Student: The target is a type II toxin-antitoxin system HicB family antitoxin from Sphingomonadales.

Target sequence: MLSYALRLSGRYDGMVIATIPDVPEARAIGRDDQEACEQALCALEAVLETYQAEGRAFPEPRATGSLTVTTTKYVTLAEA

Starting minibinder: VSAETRRRRAVIEEFLEVIESIIALIARAIERLRRDGNLSPERRRRKIRAAERQLEVLAFLREQLVRTLRKELRDSA

Folding the sequences together gives this model.
């Protein structure tokens, strides 16, 4: 289980951009805060799968905030 | 050159960049799902269809933002 801080920013016409400071490639857009958070989880999992495919270490969760996104998907991709 | 106009353009351009990056991530996820032998065919198809629906939404949003950007460029010309 891996958790990262989530930041909601960039608002336009009701749309919200979600970013993950420790994983800058993981970005998402939603029609409200809840949707943006849900999409950010999907983006995080997709980016972390790319990290695993490239043999890169996952970023450390150093950023803090009131919002977090949590994933367990990287465990299913860890095969020797 | 209006600061508000520059800021609004920058926000729209940021949304377009984010949309492009999300589309690329989803396309890669679909390719991984197609090759994933650990999922049942039904689960794989369902996950791919869900990802394809996301691409449809993003394509629509991209079109709307491009139209908005074109309009603002005409109005500020």
């Amino acid at each position: 289980m891996l958790s990262y801080a989530l930041r909601l920013s960039g608002r336009y016409d009701g749309m919200v951009i979600a970013t993950i400071p420790d994983v800058p490639e993981a970005r998402a857009i939603g029609r409200d805060d809840q949707e943006a958070c849900e999409q950010a989880l999907c983006a995080l999992e997709a980016v972390l799968e790319t990290y695993q495919a490239e043999g890169r270490a996952f970023p450390e969760p150093r950023a803090t905030g009131s919002l977090t996104v949590t994933t367990t998907k990287y465990v299913t991709l860890a095969e020797a | 050159v209006s600061a508000e106009t520059r800021r609004r353009r920058a926000v729209i351009e940021e949304f377009l960049e984010v949309i492009e990056s999300i589309i690329a991530l989803i396309a890669r996820a679909i390719e991984r799902l197609r090759r994933d032998g650990n999922l049942s065919p039904e689960r794989r198809r369902r996950k791919i269809r869900a990802a394809e629906r996301q691409l449809e939404v993003l394509a629509f949003l991209r079109e709307q933002l491009v139209r908005t950007l074109r309009k603002e460029l005409r109005d500020s010309a």

Tutor: All the structures and outcomes we discuss are computed predictions, with no experimental measurement behind them.

Student: Does L61M make the binder bind the target better?

Tutor: No, predicted binding stays about the same. Leu61, in the binder's second helix, rests against the target's Met15. The longer, more flexible methionine also reaches the target's Ile29 and Arg31, but this brings no clear gain, so the starting design stays.

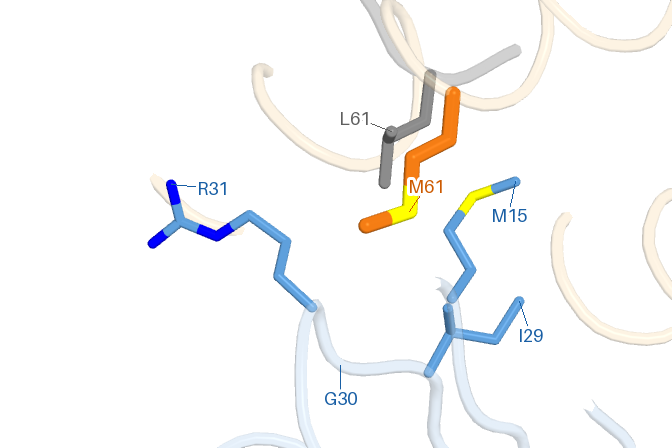
L61M near the target's Met15, Ile29, Gly30 and Arg31, with the old side chain gray, the new one orange and target residues blue. These views use one predicted model apiece and draw its polar contacts as dashes; the discussion ignores those that don't recur across predictions.

Student: Does the F15V variant lose or gain affinity relative to the starting design?

Tutor: It is predicted to lose a great deal. Phe15, in the binder's first helix, covers a broad target patch: Gly10, Arg11, Tyr12, Met15, Val16, Ile17 and Ile29. With valine, no reliable binding arrangement emerges. Such a short side chain probably cannot span the patch.

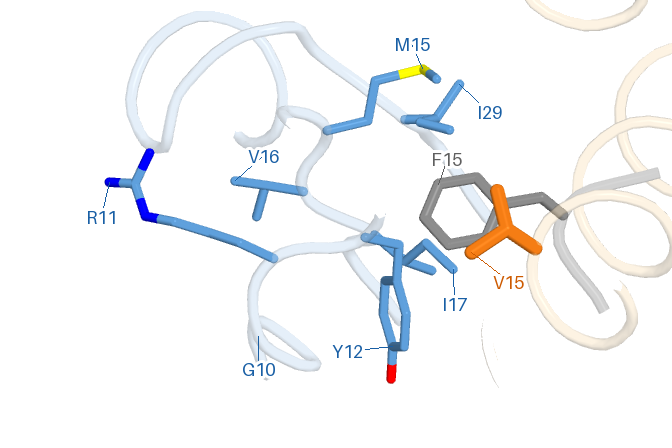
F15V beside the target's Gly10, Tyr12, Met15, Ile17 and Ile29.

Student: Following I22E and L55H, how does the binder compare?

Tutor: It is predicted to bind better, and becomes the best design so far. Ile22, in the first helix, lies against the target's Arg27 and Ala28. Glu22 keeps the Ala28 contact and hydrogen-bonds to the backbone of the target's Ile29, which an isoleucine side chain cannot do. Binder position 55 makes no consistent contact before or after. The new bond is a plausible cause, though the substitutions are not tested separately.

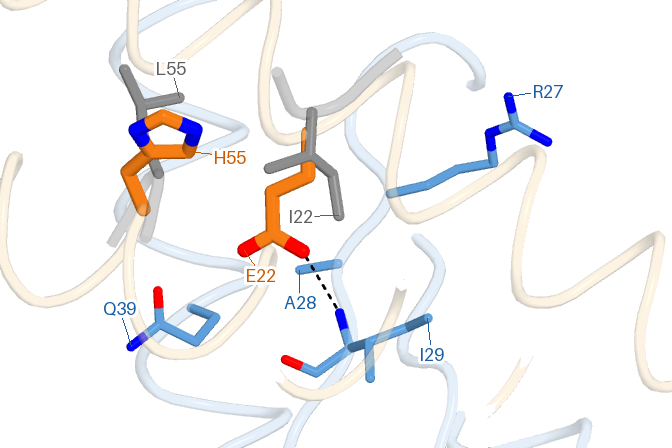
I22E and L55H, with the target's Arg27, Ala28, Ile29 and Gln39.

Student: Are L25W and Q54L tolerated together without loss of affinity?

Tutor: No, predicted affinity falls sharply, and the binder has no dependable placement. Its Leu25 sits on the target's helical Ala43, Ala46 and Val47, while its Gln54, in the second helix, touches the target's Gln39. Tryptophan may be too bulky there, and leucine removes a polar group beside Gln39. Either could be responsible.

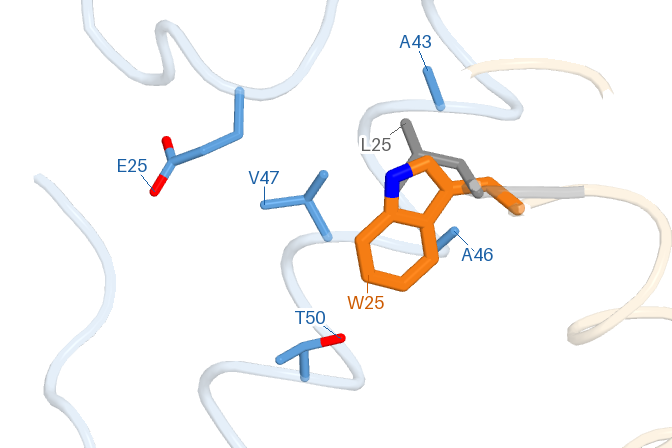
L25W beside the target's Ala43, Ala46, Val47 and Thr50.

Student: What's the verdict on E22D with L61V?

Tutor: Very unfavourable, with much weaker predicted binding and no convincing complex. Both side chains get shorter. The binder's Asp22 may fall short of the target's Ile29 backbone, and its Val61 may miss the target's Met15, but their effects cannot be separated.

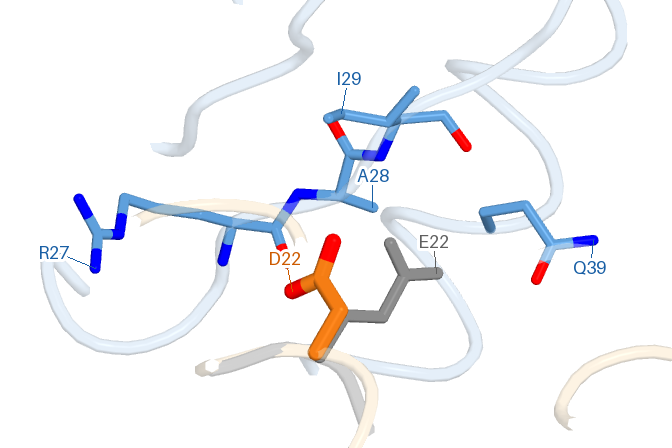
E22D laid onto the earlier design's pose, near the target's Arg27, Ala28, Ile29 and Gln39.

Student: What binding outcome is expected from F15Q?

Tutor: Likely severely impaired relative to the best design so far. The binder's Phe15 ring gives way to a slimmer, polar side chain, and no trustworthy pose remains. In this design, glutamine apparently cannot make up for the ring's packing on the target's Tyr12, Met15, Ile17 and Ile29.

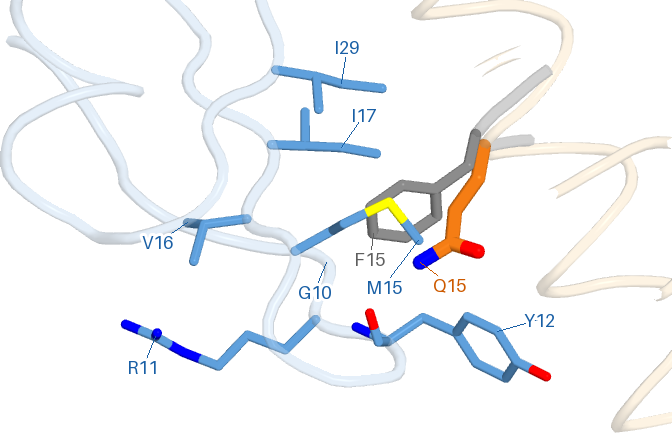
F15Q laid onto the earlier design's pose, near the target's Gly10, Tyr12, Met15, Ile17 and Ile29.

Student: Does F15V with T68N improve binding?

Tutor: No, predicted binding is far worse. The binder's Val15 retains only Ile29 from the target patch that phenylalanine covers, and the binder's Glu14 and Val18 lose contacts too. In the second helix, Thr68 only grazes the target's Tyr12, whereas Asn68 hydrogen-bonds to it. That bond seems insufficient to offset the lost packing.

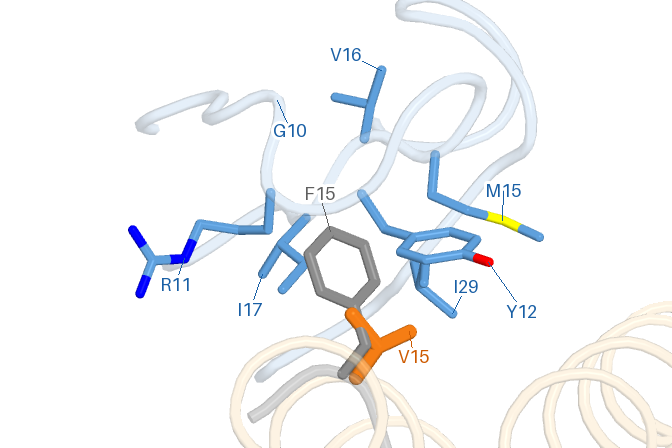
F15V with the target's Tyr12, Met15, Ile17 and Ile29.

Student: Does the variant with R32L and Q54V lose or gain affinity?

Tutor: It loses predicted affinity. Arg32, in the binder's first helix, forms a salt bridge with the target's Glu49. Leucine instead lies against Glu49, Thr50 and Ala53, and the binder's Asp36 ends up near Glu49, a potentially repulsive pairing. The binder's Val54 touches the target's Cys42 in place of Gln39, and other second-helix contacts disappear. Neither substitution can be blamed alone.

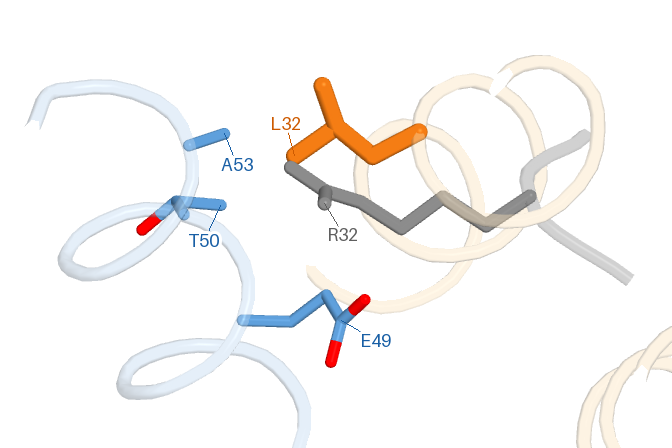
R32L beside the target's Glu49, Thr50 and Ala53.

Student: Following F15L, how does the binder compare with the best design so far?

Tutor: It is predicted to bind worse. The binder's Leu15 still meets the target's Tyr12, Met15, Ile17 and Ile29, but gives up Gly10, Arg11 and Val16. Being hydrophobic seems insufficient here, and reach toward the target's Gly10 loop may matter too.

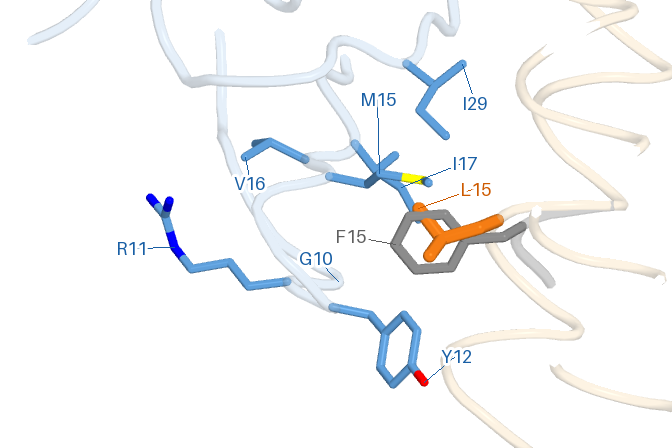
F15L among the target's Gly10, Arg11, Tyr12, Met15, Ile17 and Ile29.

Student: Is R32M tolerated without loss of affinity?

Tutor: Yes, predicted affinity is about unchanged, and the best design so far keeps Arg32. Methionine gives up the salt bridge but still lies against the target's Glu49. This suggests the charge pair adds little, as is common where water competes for charged groups.

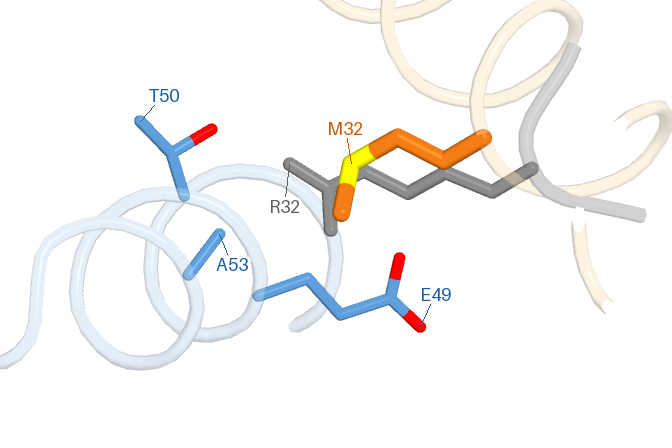
R32M beside the target's Glu49, Thr50 and Ala53.

Student: What's the verdict on E17D with E22R?

Tutor: Unfavourable, with weaker predicted binding. The binder's Glu17 hardly reaches the target's Arg27, whereas Asp17 forms a salt bridge with it. The binder's Arg22, however, rests on the target's Arg27 and Ala43 without the backbone bond to Ile29, and the binder's Leu25 loses Ala43. These losses may outweigh the new salt bridge.

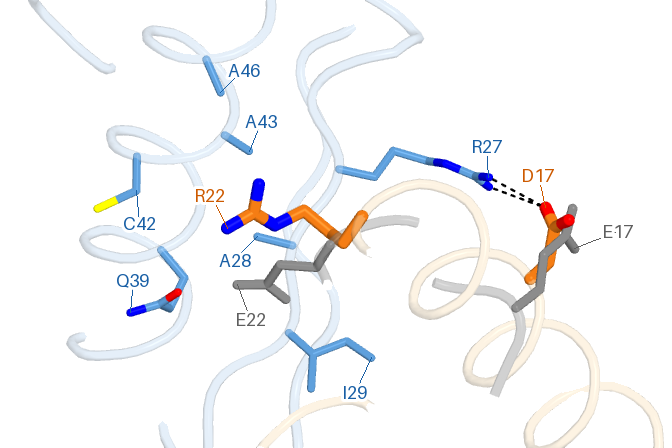
E22R and E17D, with the target's Arg27, Ala28, Ile29 and Ala43.

Student: What outcome is expected from Q54R?

Tutor: Binding is likely improved, and this variant becomes the best design so far. The binder's Gln54 simply touches the target's Gln39. Arg54 keeps that contact, hydrogen-bonds to Gln39 and the Ile29 backbone, and forms a salt bridge with the target's Glu35. Arginine's length and its positively charged, hydrogen-donating tip probably suit this cluster of acceptors.

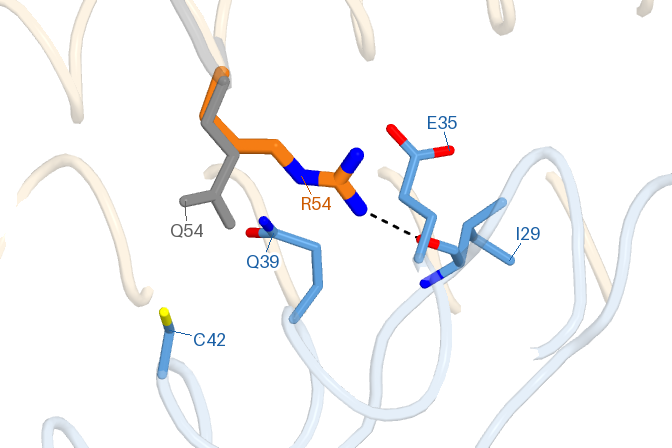
Q54R among the target's Ile29, Glu35, Gln39 and Cys42.

Student: Do I12F and F15Y together make it bind better?

Tutor: No, it is predicted to bind worse. The binder's Ile12 leans on the target's Tyr12, a contact Phe12 does not hold. The binder's Tyr15 hydrogen-bonds to the target's Ser9 and Gly10 backbone but no longer packs against Arg11 or Val16. The new bonds may not repay the lost packing, though neither substitution is isolated.

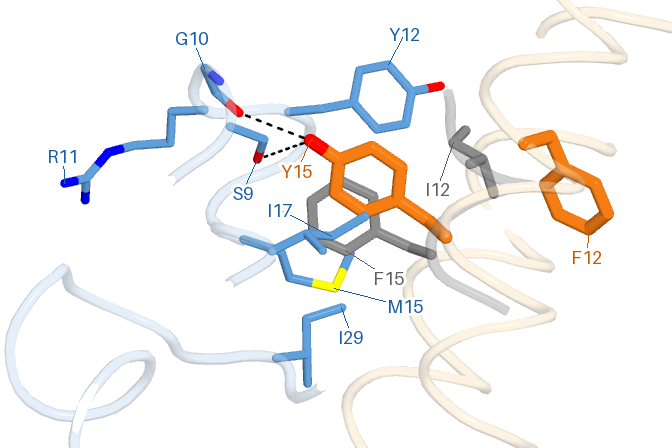
F15Y and I12F, with the target's Ser9, Gly10, Tyr12, Met15 and Ile17.

Student: Does the E22W variant lose or gain affinity?

Tutor: It suffers a large predicted loss, with no credible docked arrangement. Tryptophan cannot accept a hydrogen bond from the target's Ile29 backbone as the binder's Glu22 presumably does, and its rings may crowd the target's Ala28.

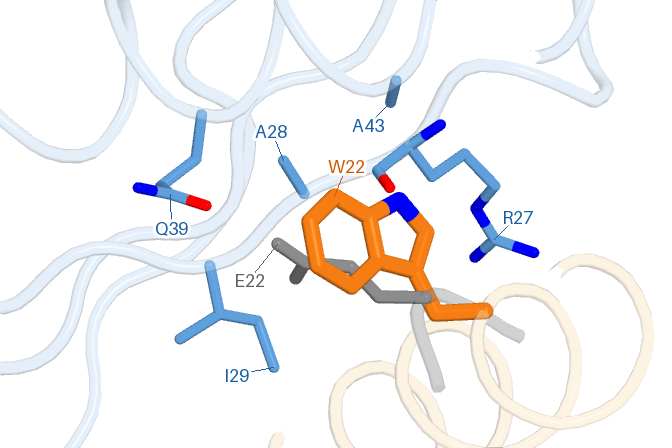
E22W near the target's Arg27, Ala28, Ile29 and Ala43.

Student: Following V11A and E22V, how does the binder compare?

Tutor: It is predicted to bind far worse. The binder's Val11 rests on the target's Tyr12, which alanine only brushes. Its Val22 loses the Ile29 backbone bond and scarcely meets the target's Arg27 and Ala28. Shortening both side chains probably loosens the first helix's hold, in unknown shares.

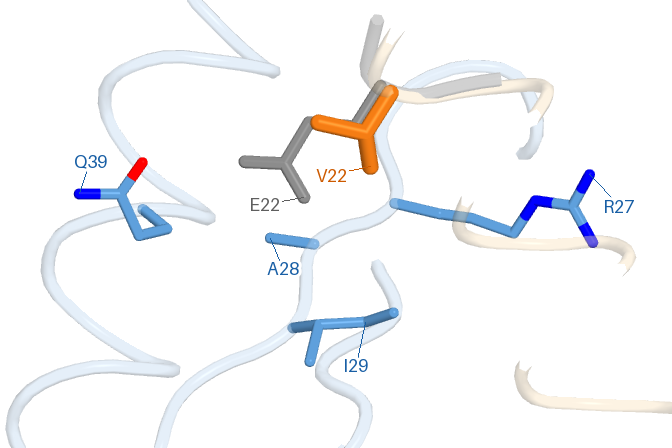
E22V near the target's Arg27, Ala28, Ile29 and Gln39.

Student: Are F15M and E22R tolerated together?

Tutor: No, predicted affinity is lost. Methionine at binder position 15 covers much of phenylalanine's patch but misses the target's Gly10 and Val16. The binder's Arg22 hydrogen-bonds to the target's Gln39 instead of the Ile29 backbone, and again takes up the Ala43 contact that the binder's Leu25 loses. Either substitution could contribute.

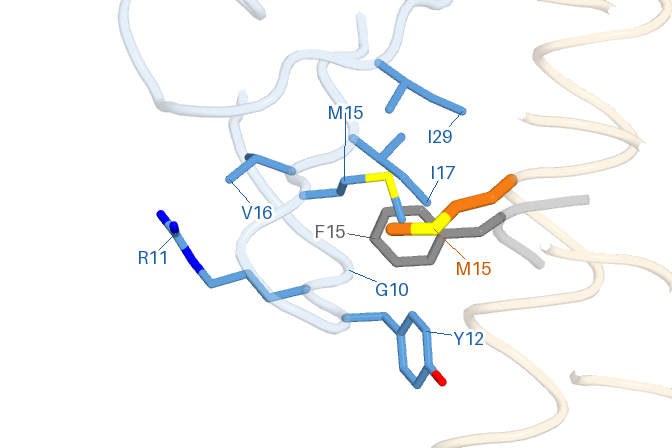
F15M among the target's Arg11, Tyr12, Met15, Ile17 and Ile29.

Student: What's the verdict on F15Q with L61M?

Tutor: Favourable: predicted binding improves, and both are kept. In place of phenylalanine's broad packing, the binder's Gln15 hydrogen-bonds to the backbone of the target's Gly10 and Tyr12 while touching Ile17 and Ile29. The binder's Met61 retains leucine's contacts with the target's Met15 and Arg31 and adds Ile29 and Gly30.

Earlier, F15Q alone is far worse and L61M alone is neutral, but both of those variants lack Arg54. Methionine may supply packing that glutamine gives up, or Arg54 may steady the complex enough for the new bonds to form. These variants cannot tell us which.

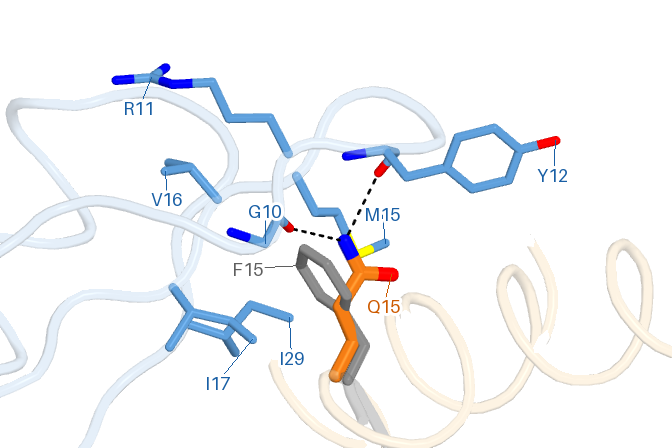
F15Q among the target's Gly10, Tyr12, Met15, Ile17 and Ile29.

Student: Which design is best overall?

Tutor: That last variant, carrying F15Q, I22E, Q54R, L55H and L61M. Its predicted binding is far better than the starting design's, and its interface is modelled with confidence.

Final sequence: VSAETRRRRAVIEEQLEVIESEIALIARAIERLRRDGNLSPERRRRKIRAAERRHEVLAFMREQLVRTLRKELRDSA

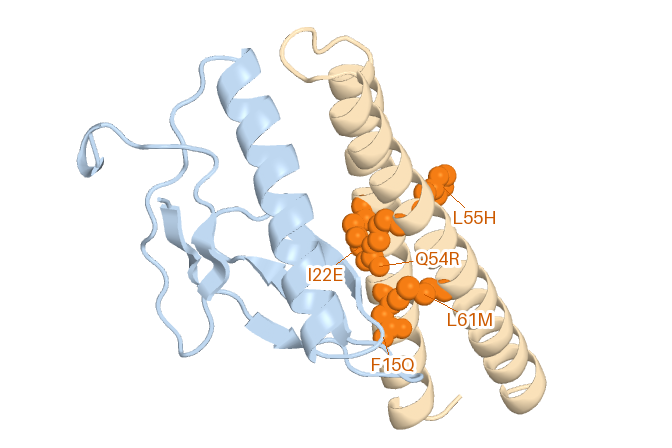
The whole final complex, with the target pale blue, the binder pale orange and the side chains that differ from the start as orange spheres.

Student: What does this target want from a binder?

Tutor: The predictions favor hydrophobic packing combined with hydrogen bonds to the target's backbone. Binder position 15 needs to reach from the target's Ile17 and Ile29 to its Gly10 loop. Phenylalanine does so by packing, and glutamine by hydrogen bonding, though glutamine succeeds only in the design with Met61 and Arg54. The binder's Glu22 and Arg54 both engage the target's Ile29 backbone, and Arg54 also pairs with Glu35 and Gln39.

Around these, the favored design keeps aliphatic side chains: Val11 and Ile12 on the target's Tyr12, Val18 on its Ile17 and Ile29, Leu25 on its Ala43 and Val47, and Met61 on its Met15. Binder position 32 accepts arginine or methionine.

The predictions argue against valine or leucine at binder position 15 and tryptophan at 22. Aspartate, valine or arginine at 22, tryptophan at 25 and aliphatic residues at 54 also look unpromising, although each appears only alongside another substitution.